# A minibinder for a Verrucomicrobiota Hsp20 protein

The target was an Hsp20/alpha crystallin family protein from a Verrucomicrobiota bacterium.

Target sequence: MDMSREPEKQPRWWVPHTDVFVTDAGMTILVELAGTRKEDLEVTVEGGRLRIQGDRPHPYPGNHAGTTHLVREIEFGNFETVLEVPQGYEIKKAKASYAAGFFRIEVPKQL

Starting binder: QPELEEYLLRLVRSTQDGGTAVRVEIDREAHYMFQGDEAVVLRPVIVVYDDGSEERVTPILIEPAEVALARFLAEQQ

The predicted pose of the binder on its target:
Amino acid sequence: MDMSREPEKQPRWWVPHTDVFVTDAGMTILVELAGTRKEDLEVTVEGGRLRIQGDRPHPYPGNHAGTTHLVREIEFGNFETVLEVPQGYEIKKAKASYAAGFFRIEVPKQL
Amino acid sequence: QPELEEYLLRLVRSTQDGGTAVRVEIDREAHYMFQGDEAVVLRPVIVVYDDGSEERVTPILIEPAEVALARFLAEQQ
Repeated sequence: MDMSREPEKQPRWWVPHTDVFVTDAGMTILVELAGTRKEDLEVTVEGGRLRIQGDRPHPYPGNHAGTTHLVREIEFGNFETVLEVPQGYEIKKAKASYAAGFFRIEVPKQL
Repeated sequence: QPELEEYLLRLVRSTQDGGTAVRVEIDREAHYMFQGDEAVVLRPVIVVYDDGSEERVTPILIEPAEVALARFLAEQQ
């Protein structure tokens, strides 16, 4: 196979929508994870990288006879996003909170 | 495009211990958040390492708004 360099050799977990804001105090990272329980959410810091992963369960588990999906846009199951935080922000001092389906991470400025 | 991938490779190497990344490929569309004179850009990539392994990473970039806007508009074509 002459396509040995093809990207996409890894499992594809879904990627949650993420907004990032900057202020004089630092950086706010806001991840939309509605329906995810806090105990099913994991955050790790790896150098300058922030890994957010977990599992958003389907509200109607299982495939039942008589179910037809006419529109299917909402992602469920395993998710992962790996964010690389730019220089100038102190990732080790980041503070996180989870409320109302939003995971929020505040990363203070360095200096 | 090759210039962007090279820039992102340098960025990934500078923020990662060991510097084993050898290539970066654009993964998905970038997400732009404009804030005054700056933009925050999320730029999903696939990082390829010297052992052939790959990882999906999203660098968070802070750029002058005018630079980011020009790039954003060019990408709408």

Every structure here, and every gain, loss or lack of change in binding, came from computation rather than measurement.

## The binder's third strand and its surroundings

We began with V40F/L42F, which was predicted to weaken binding greatly. On the binder's third strand, Val40 had rested against the target's Val20 and Val22, and Leu42 against its Thr18 and Val20. The variant could not be placed reliably, perhaps because the aromatic rings were too bulky for that surface.

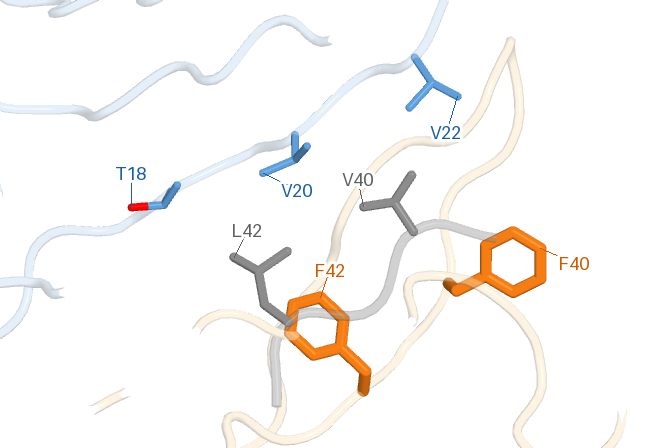
V40F/L42F overlaid on the earlier pose near the target's Thr18, Val20 and Val22, with old side chains gray, new ones orange and target residues blue. Dashes in these pictures mark polar contacts in a single prediction; only those that persist from model to model count as bonds in the text.

Round two, V12D/P59E, was predicted to be damaging. The binder's new Asp12 reached the target's Gln87, while Glu59, like the proline before it, only grazed the target's Glu84. Added negative charge near that glutamate may have been unwelcome, though the contacts gave no clear answer.

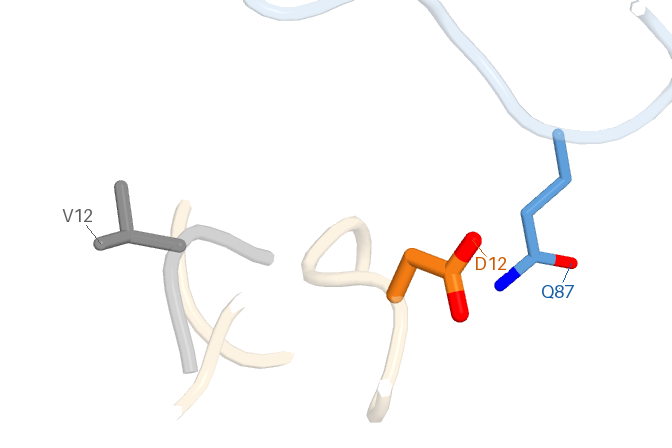
V12D beside the target's Gln87, with the old binder overlaid on the new pose.

For L42F/V47A, the prediction was much weaker binding. The binder's Phe42 kept the leucine's partners and added the target's Leu83, while Ala47 gave up a faint touch on the target's Arg49. Meanwhile the binder's Met33 and Gln35 came away from the target's Asp19, Phe21 and Val22. The ring may have fitted only by prying the neighboring strand loose.

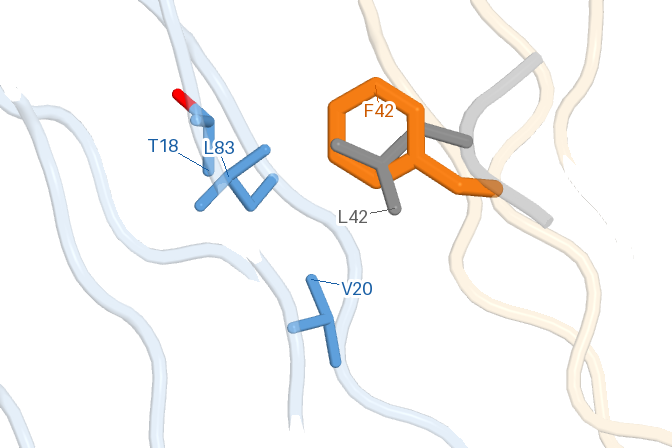
L42F with the target's Thr18, Val20 and Leu83.

Next came Q16H/V40D/E55D/I60K, predicted to be severely damaging. No dependable complex emerged. The binder's Gln16 and Glu55 had made polar contacts with the target's Arg49, but I would look first at binder positions 40 and 60. Both had covered a hydrophobic patch around the target's Val20, where burying a charge would probably be costly.

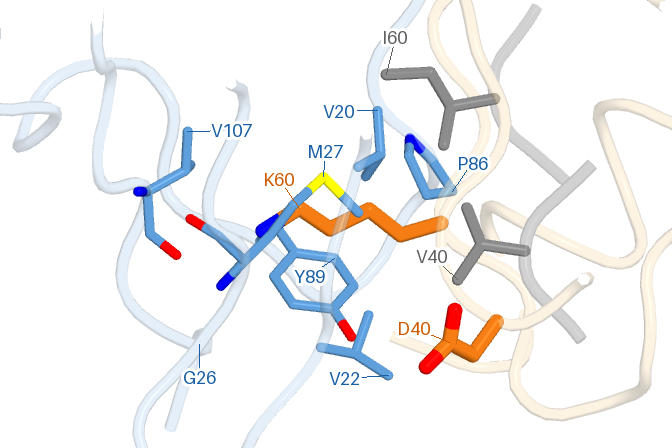
I60K and V40D overlaid on the earlier pose near the target's Val20, Val22, Met27 and Pro86.

## The loops and the rim

S14V/T15L/Q16R/H31I was predicted to weaken binding. The binder's Thr15 had hydrogen-bonded to the target's Glu84, and its Gln16 to the target's Arg49; neither replacement held a lasting contact. Binder positions 14 and 31 contributed little before or after, so the lost polar contacts were a plausible cause.

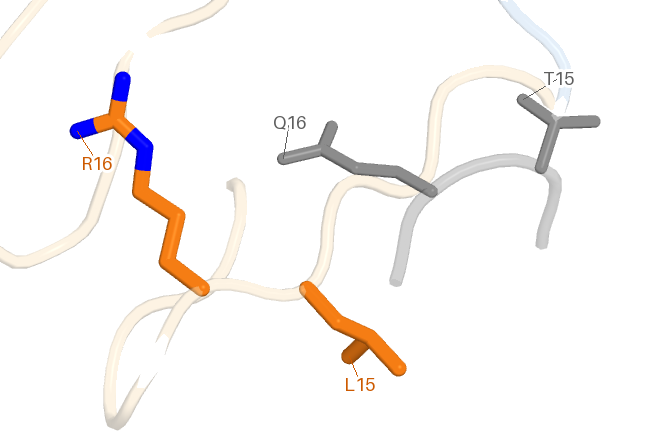
T15L and Q16R, with the old binder overlaid on the new pose and no target residue close enough to draw.

A large loss of binding was predicted for E25T/D27A/E54N/P59N, which had no trustworthy placement on the target. The binder's Glu25 and Asp27 had made no persistent contact, and its Glu54 and Pro59 had only brushed the target's Lys9 and Glu84, respectively. The contacts did not explain this result.

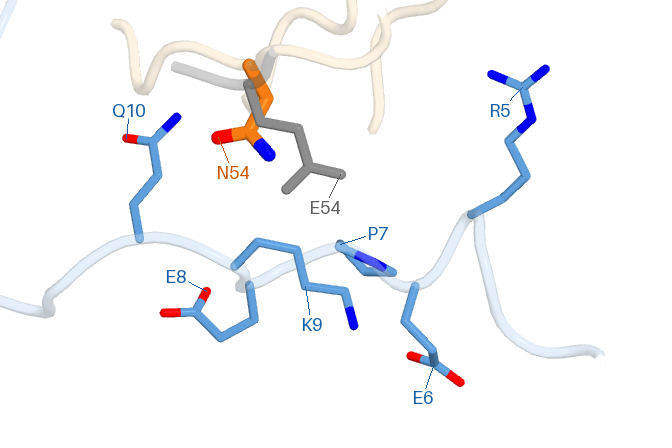
E54N overlaid on the earlier pose beside the target's Arg5 through Gln10.

Round seven, T15R/E38R, was predicted to strengthen binding. The binder's Arg15 still lay against the target's Glu84, though without the threonine's hydrogen bond, and Arg38 stayed at the fringe of the target's Val22. The binder's Ile62 also settled against that valine. Extra positive charge may have suited the target's acidic residues, but neither swap was tested alone. Both were carried forward in the best design so far.

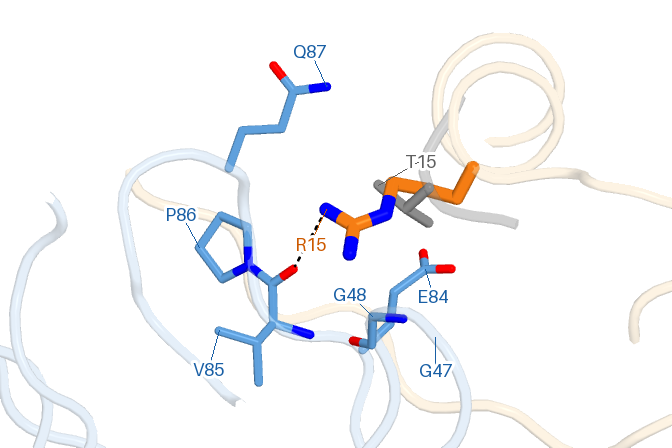
T15R near the target's Gly47, Glu84, Pro86 and Gln87.

## The strands across the interface

Against that design, L42F/T58N was predicted to be highly damaging. On the binder's fourth strand, Asn58 preserved the threonine's backbone pairing with the target's Val82 and Glu84 and added hydrogen bonds to its Thr81 and Val82. But the binder shifted: Phe42 traded the target's Thr18 for Leu83, and binder residues Met33, Gln35 and Val40 lost packing at the target's Val20 or Phe21. Once again, a ring at position 42 came with a loosened second strand.

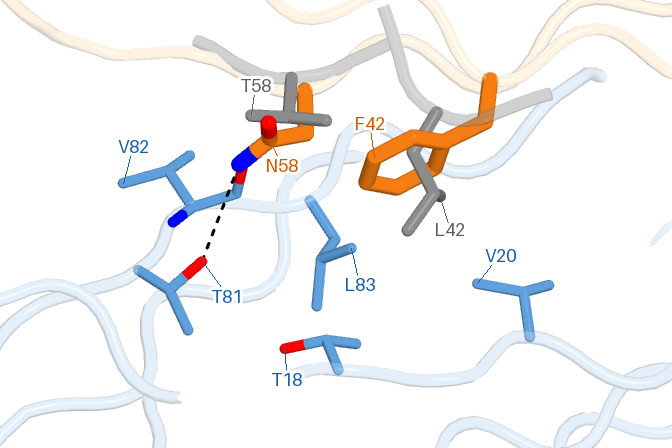
T58N and L42F with the target's Thr18, Val20, Thr81, Val82 and Leu83.

R28N/Q35D was predicted to weaken binding. The binder's Arg28 had leaned on the target's Val15, while Gln35 had lain against the target's Phe21 and hydrogen-bonded to the backbone of its Val22. The shorter replacements kept none of this. Reach probably mattered, and aspartate also lacks glutamine's side-chain hydrogen-bond donor.

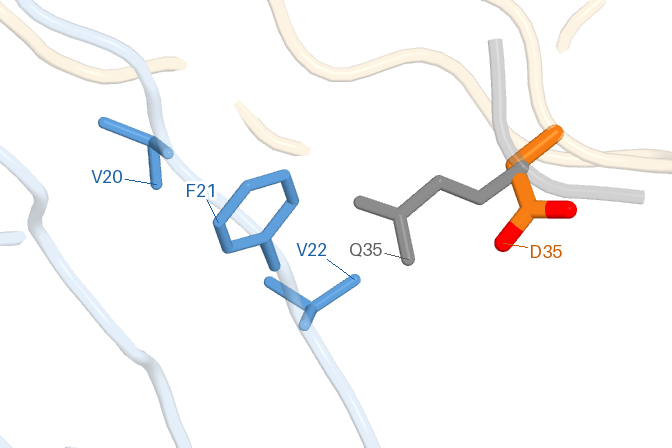
Q35D beside the target's Val20, Phe21 and Val22.

With L11V/Q35H/L42V/T58I, predicted binding fell sharply, and no reliable complex was found. The binder's Leu11 sat in a helix without steady target contact, but Gln35, Leu42 and Thr58 had met the target's Phe21, Val20 and Leu83, respectively. Reshaping them together may have spoiled the fit across the sheet.

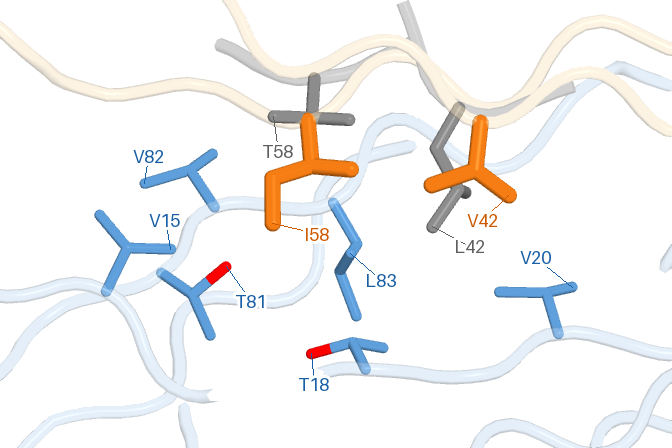
T58I and L42V with the target's Thr18, Val20, Val82 and Leu83.

Round eleven, G19R/H31R/P59V/I62V, was predicted to be advantageous. Where the binder's His31 had made no lasting contact, Arg31 formed a salt bridge with the target's Asp19 and a hydrogen bond to the backbone of its Thr18. The binder's Arg19 stayed clear of the target, and Val59 remained peripheral. Its Val62 kept the target's Val22 but released Pro86 and Tyr89. I would suspect the new charge pair helped most, although it was never isolated. All four swaps joined the best design so far.

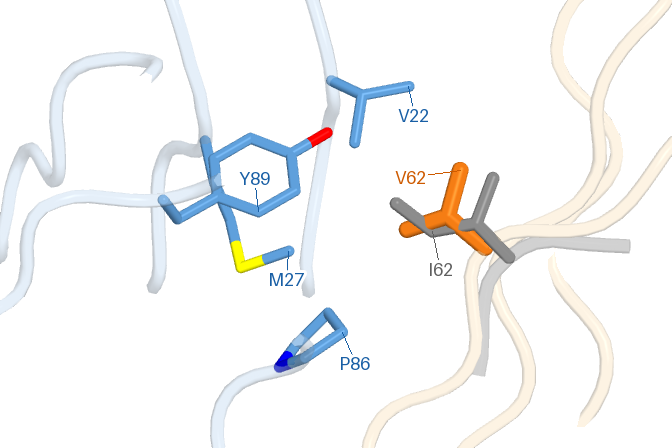
I62V with the target's Val22, Met27, Pro86 and Tyr89.

## The loop near the target's Glu46 and the binder's fourth strand

S14A/D17E was predicted to be tolerated, with binding about unchanged. The binder's Ala14 just reached the target's Gln87. Its Glu17 gained contact with the target's Glu46 and Gly47 but, like the aspartate, put a negative charge near Glu46. Repulsion may have offset the extra contact, and the swaps were not kept.

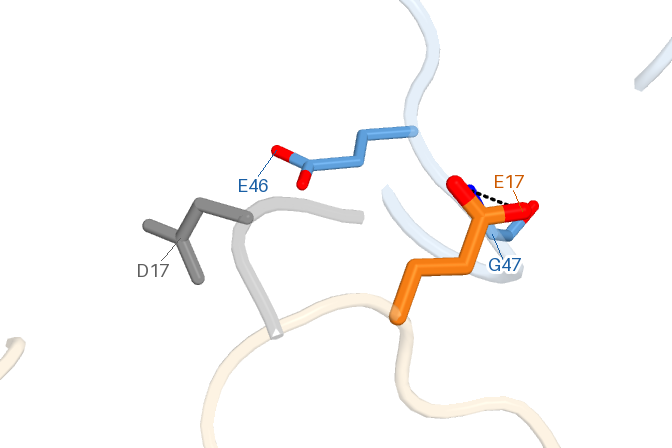
D17E beside the target's Glu46 and Gly47, with the old binder overlaid on the new pose.

Y49L/E54A/V57T/I60K was predicted to weaken binding drastically, leaving no credible placement. Leucine could not supply the hydrogen bond from the binder's Tyr49 to the target's Arg49, and threonine added polarity where the binder's Val57 had met the target's Val82. The binder's Glu54 had been marginal. As in round four, lysine replaced the binder's Ile60, suggesting again that the target's Val20, Met27 and Pro86 wanted a nonpolar partner.

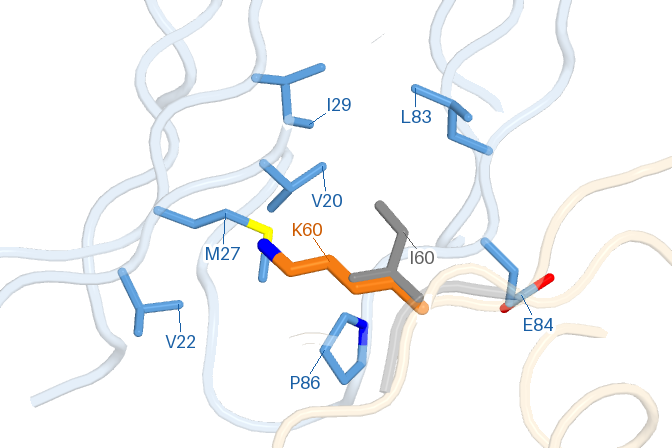
I60K overlaid on the earlier pose among the target's Val20, Met27, Leu83 and Pro86.

For D17E/F72Y, the predicted effect was neutral. This time the binder's Glu17 lay away from the target's Glu46 and only skimmed Gly47, while binder position 72, on the second helix, stayed off the interface. These conservative swaps seemed to matter little and were not carried forward.

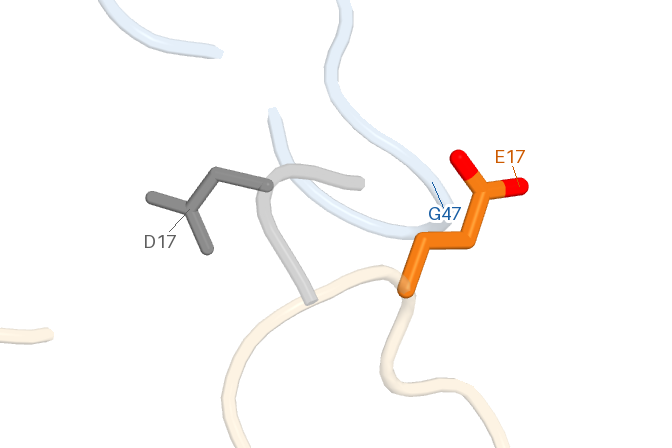
D17E near the target's Gly47, with the old binder overlaid on the new pose.

V12M/T58R was predicted to be damaging. The binder's Met12 remained peripheral, while Arg58 kept the backbone pairing and reached further, to the target's Val15, Pro16, Thr18 and Thr81. However, the binder's Arg31 and Arg56 lost hydrogen bonds to the target's backbone, and its Leu42 left the target's Val20. The long side chain may have won contacts at its neighbors' expense.

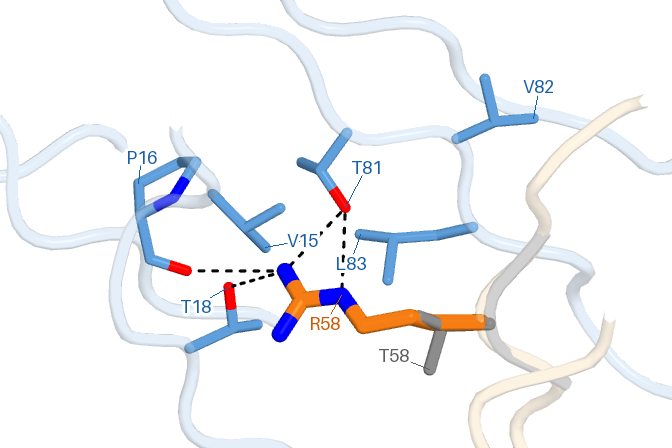
T58R with the target's Val15, Pro16, Thr18, Thr81 and Leu83.

## The target's Val22 and its arginine pair

Round sixteen, D17Y/V62F, was predicted to weaken binding substantially. The binder's Tyr17 removed the like-charge pairing with the target's Glu46 and rested on Gly47. Its Phe62 spread from the target's Val22 onto Met27, Pro86 and Tyr89. That looked attractive, yet the binder's Gln35 lost its hydrogen bond to the target's Val22 backbone. Crowding was one possibility, but the contacts did not account well for so large a drop.

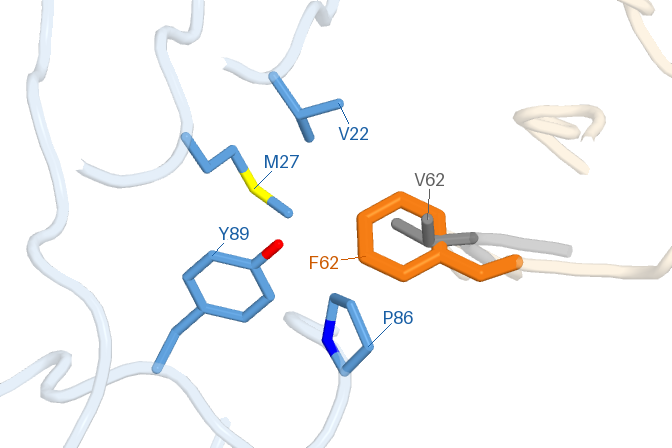
V62F among the target's Val22, Met27, Pro86 and Tyr89.

Weaker binding was the prediction for V40G/V62T. Both binder valines had touched the target's Val22, and Val40 its Val20 as well; neither replacement held on. The binder's Arg31 salt bridge and Gln35 hydrogen bond disappeared too. Removing one side chain and making the other polar probably left this hydrophobic patch poorly covered.

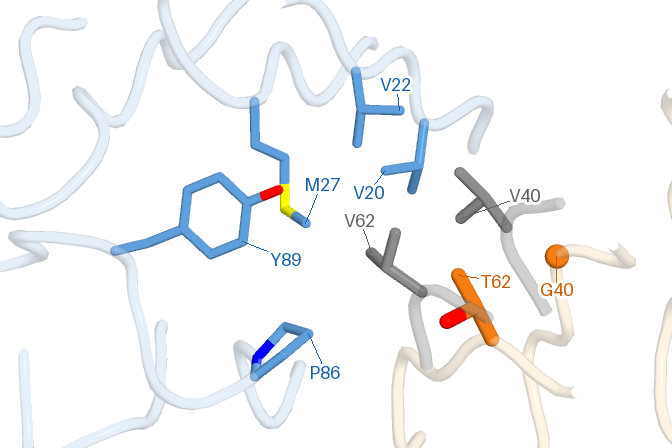
V62T and V40G near the target's Val20, Val22, Met27 and Pro86.

E55K/V57L was predicted to be very damaging, and the complex could not be modelled with confidence. The binder's Glu55 had formed salt bridges with the target's Arg49 and Arg51, so lysine would be expected to turn attraction into repulsion. The larger leucine may also have disturbed the fit of the binder's Val57 against the target's Val82.

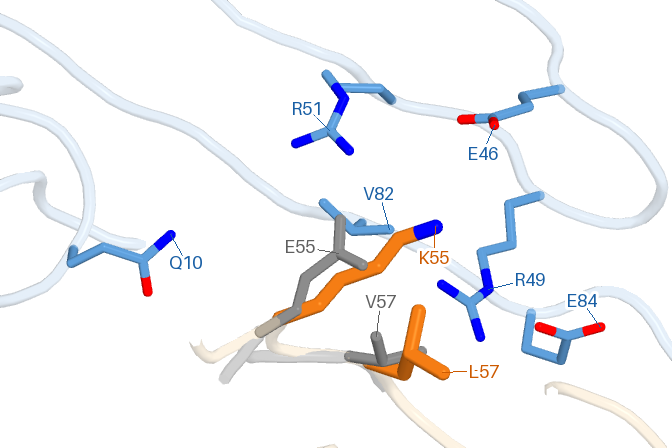
E55K and V57L overlaid on the earlier pose near the target's Glu46, Arg49, Arg51 and Val82.

## What this target asked of a binder

The best design overall came from round eleven and carried T15R/G19R/H31R/E38R/P59V/I62V. It was predicted to bind far more strongly than the start, with a confidently modelled interface.

Final binder: QPELEEYLLRLVRSRQDGRTAVRVEIDREARYMFQGDRAVVLRPVIVVYDDGSEERVTVILVEPAEVALARFLAEQQ

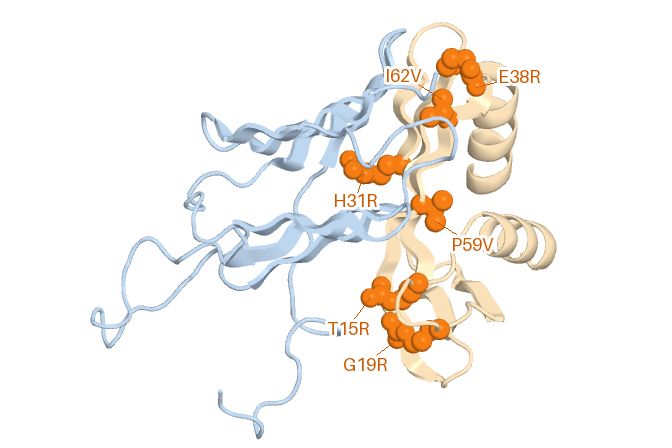
The final complex, with the target pale blue, the binder pale orange and side chains that differ from the start as orange spheres.

The predictions favored a binder strand paired through the backbone of Thr58 and Ile60 with the target's Val82 and Glu84. Beside it, they favored moderately sized aliphatic side chains: the binder's Val40, Leu42, Ile60 and Val62 over the target's Val20, Val22, Met27 and Pro86, and its Val57 against the target's Val82.

Around that core, they favored matched polar partners. The binder's Glu55 faced the target's Arg49 and Arg51, supported by a hydrogen bond from the binder's Tyr49. Its Arg31 paired with the target's Asp19, and its Gln35 reached the target's Val22 backbone. In the final model the binder's Arg15 bridged to the target's Glu46, though it also neared the target's Arg49 and Arg51, and its partners varied between models.

Because swaps came in groups, the cautions remained inferences. The predictions disfavored phenylalanine at binder positions 40, 42 and 62, charge at 40 or 60, a positive residue at 55, replacement of Thr58 or Gln35, and loss of nonpolar cover over the target's Val22. Above all, they favored keeping these contacts together over enlarging any one residue's reach.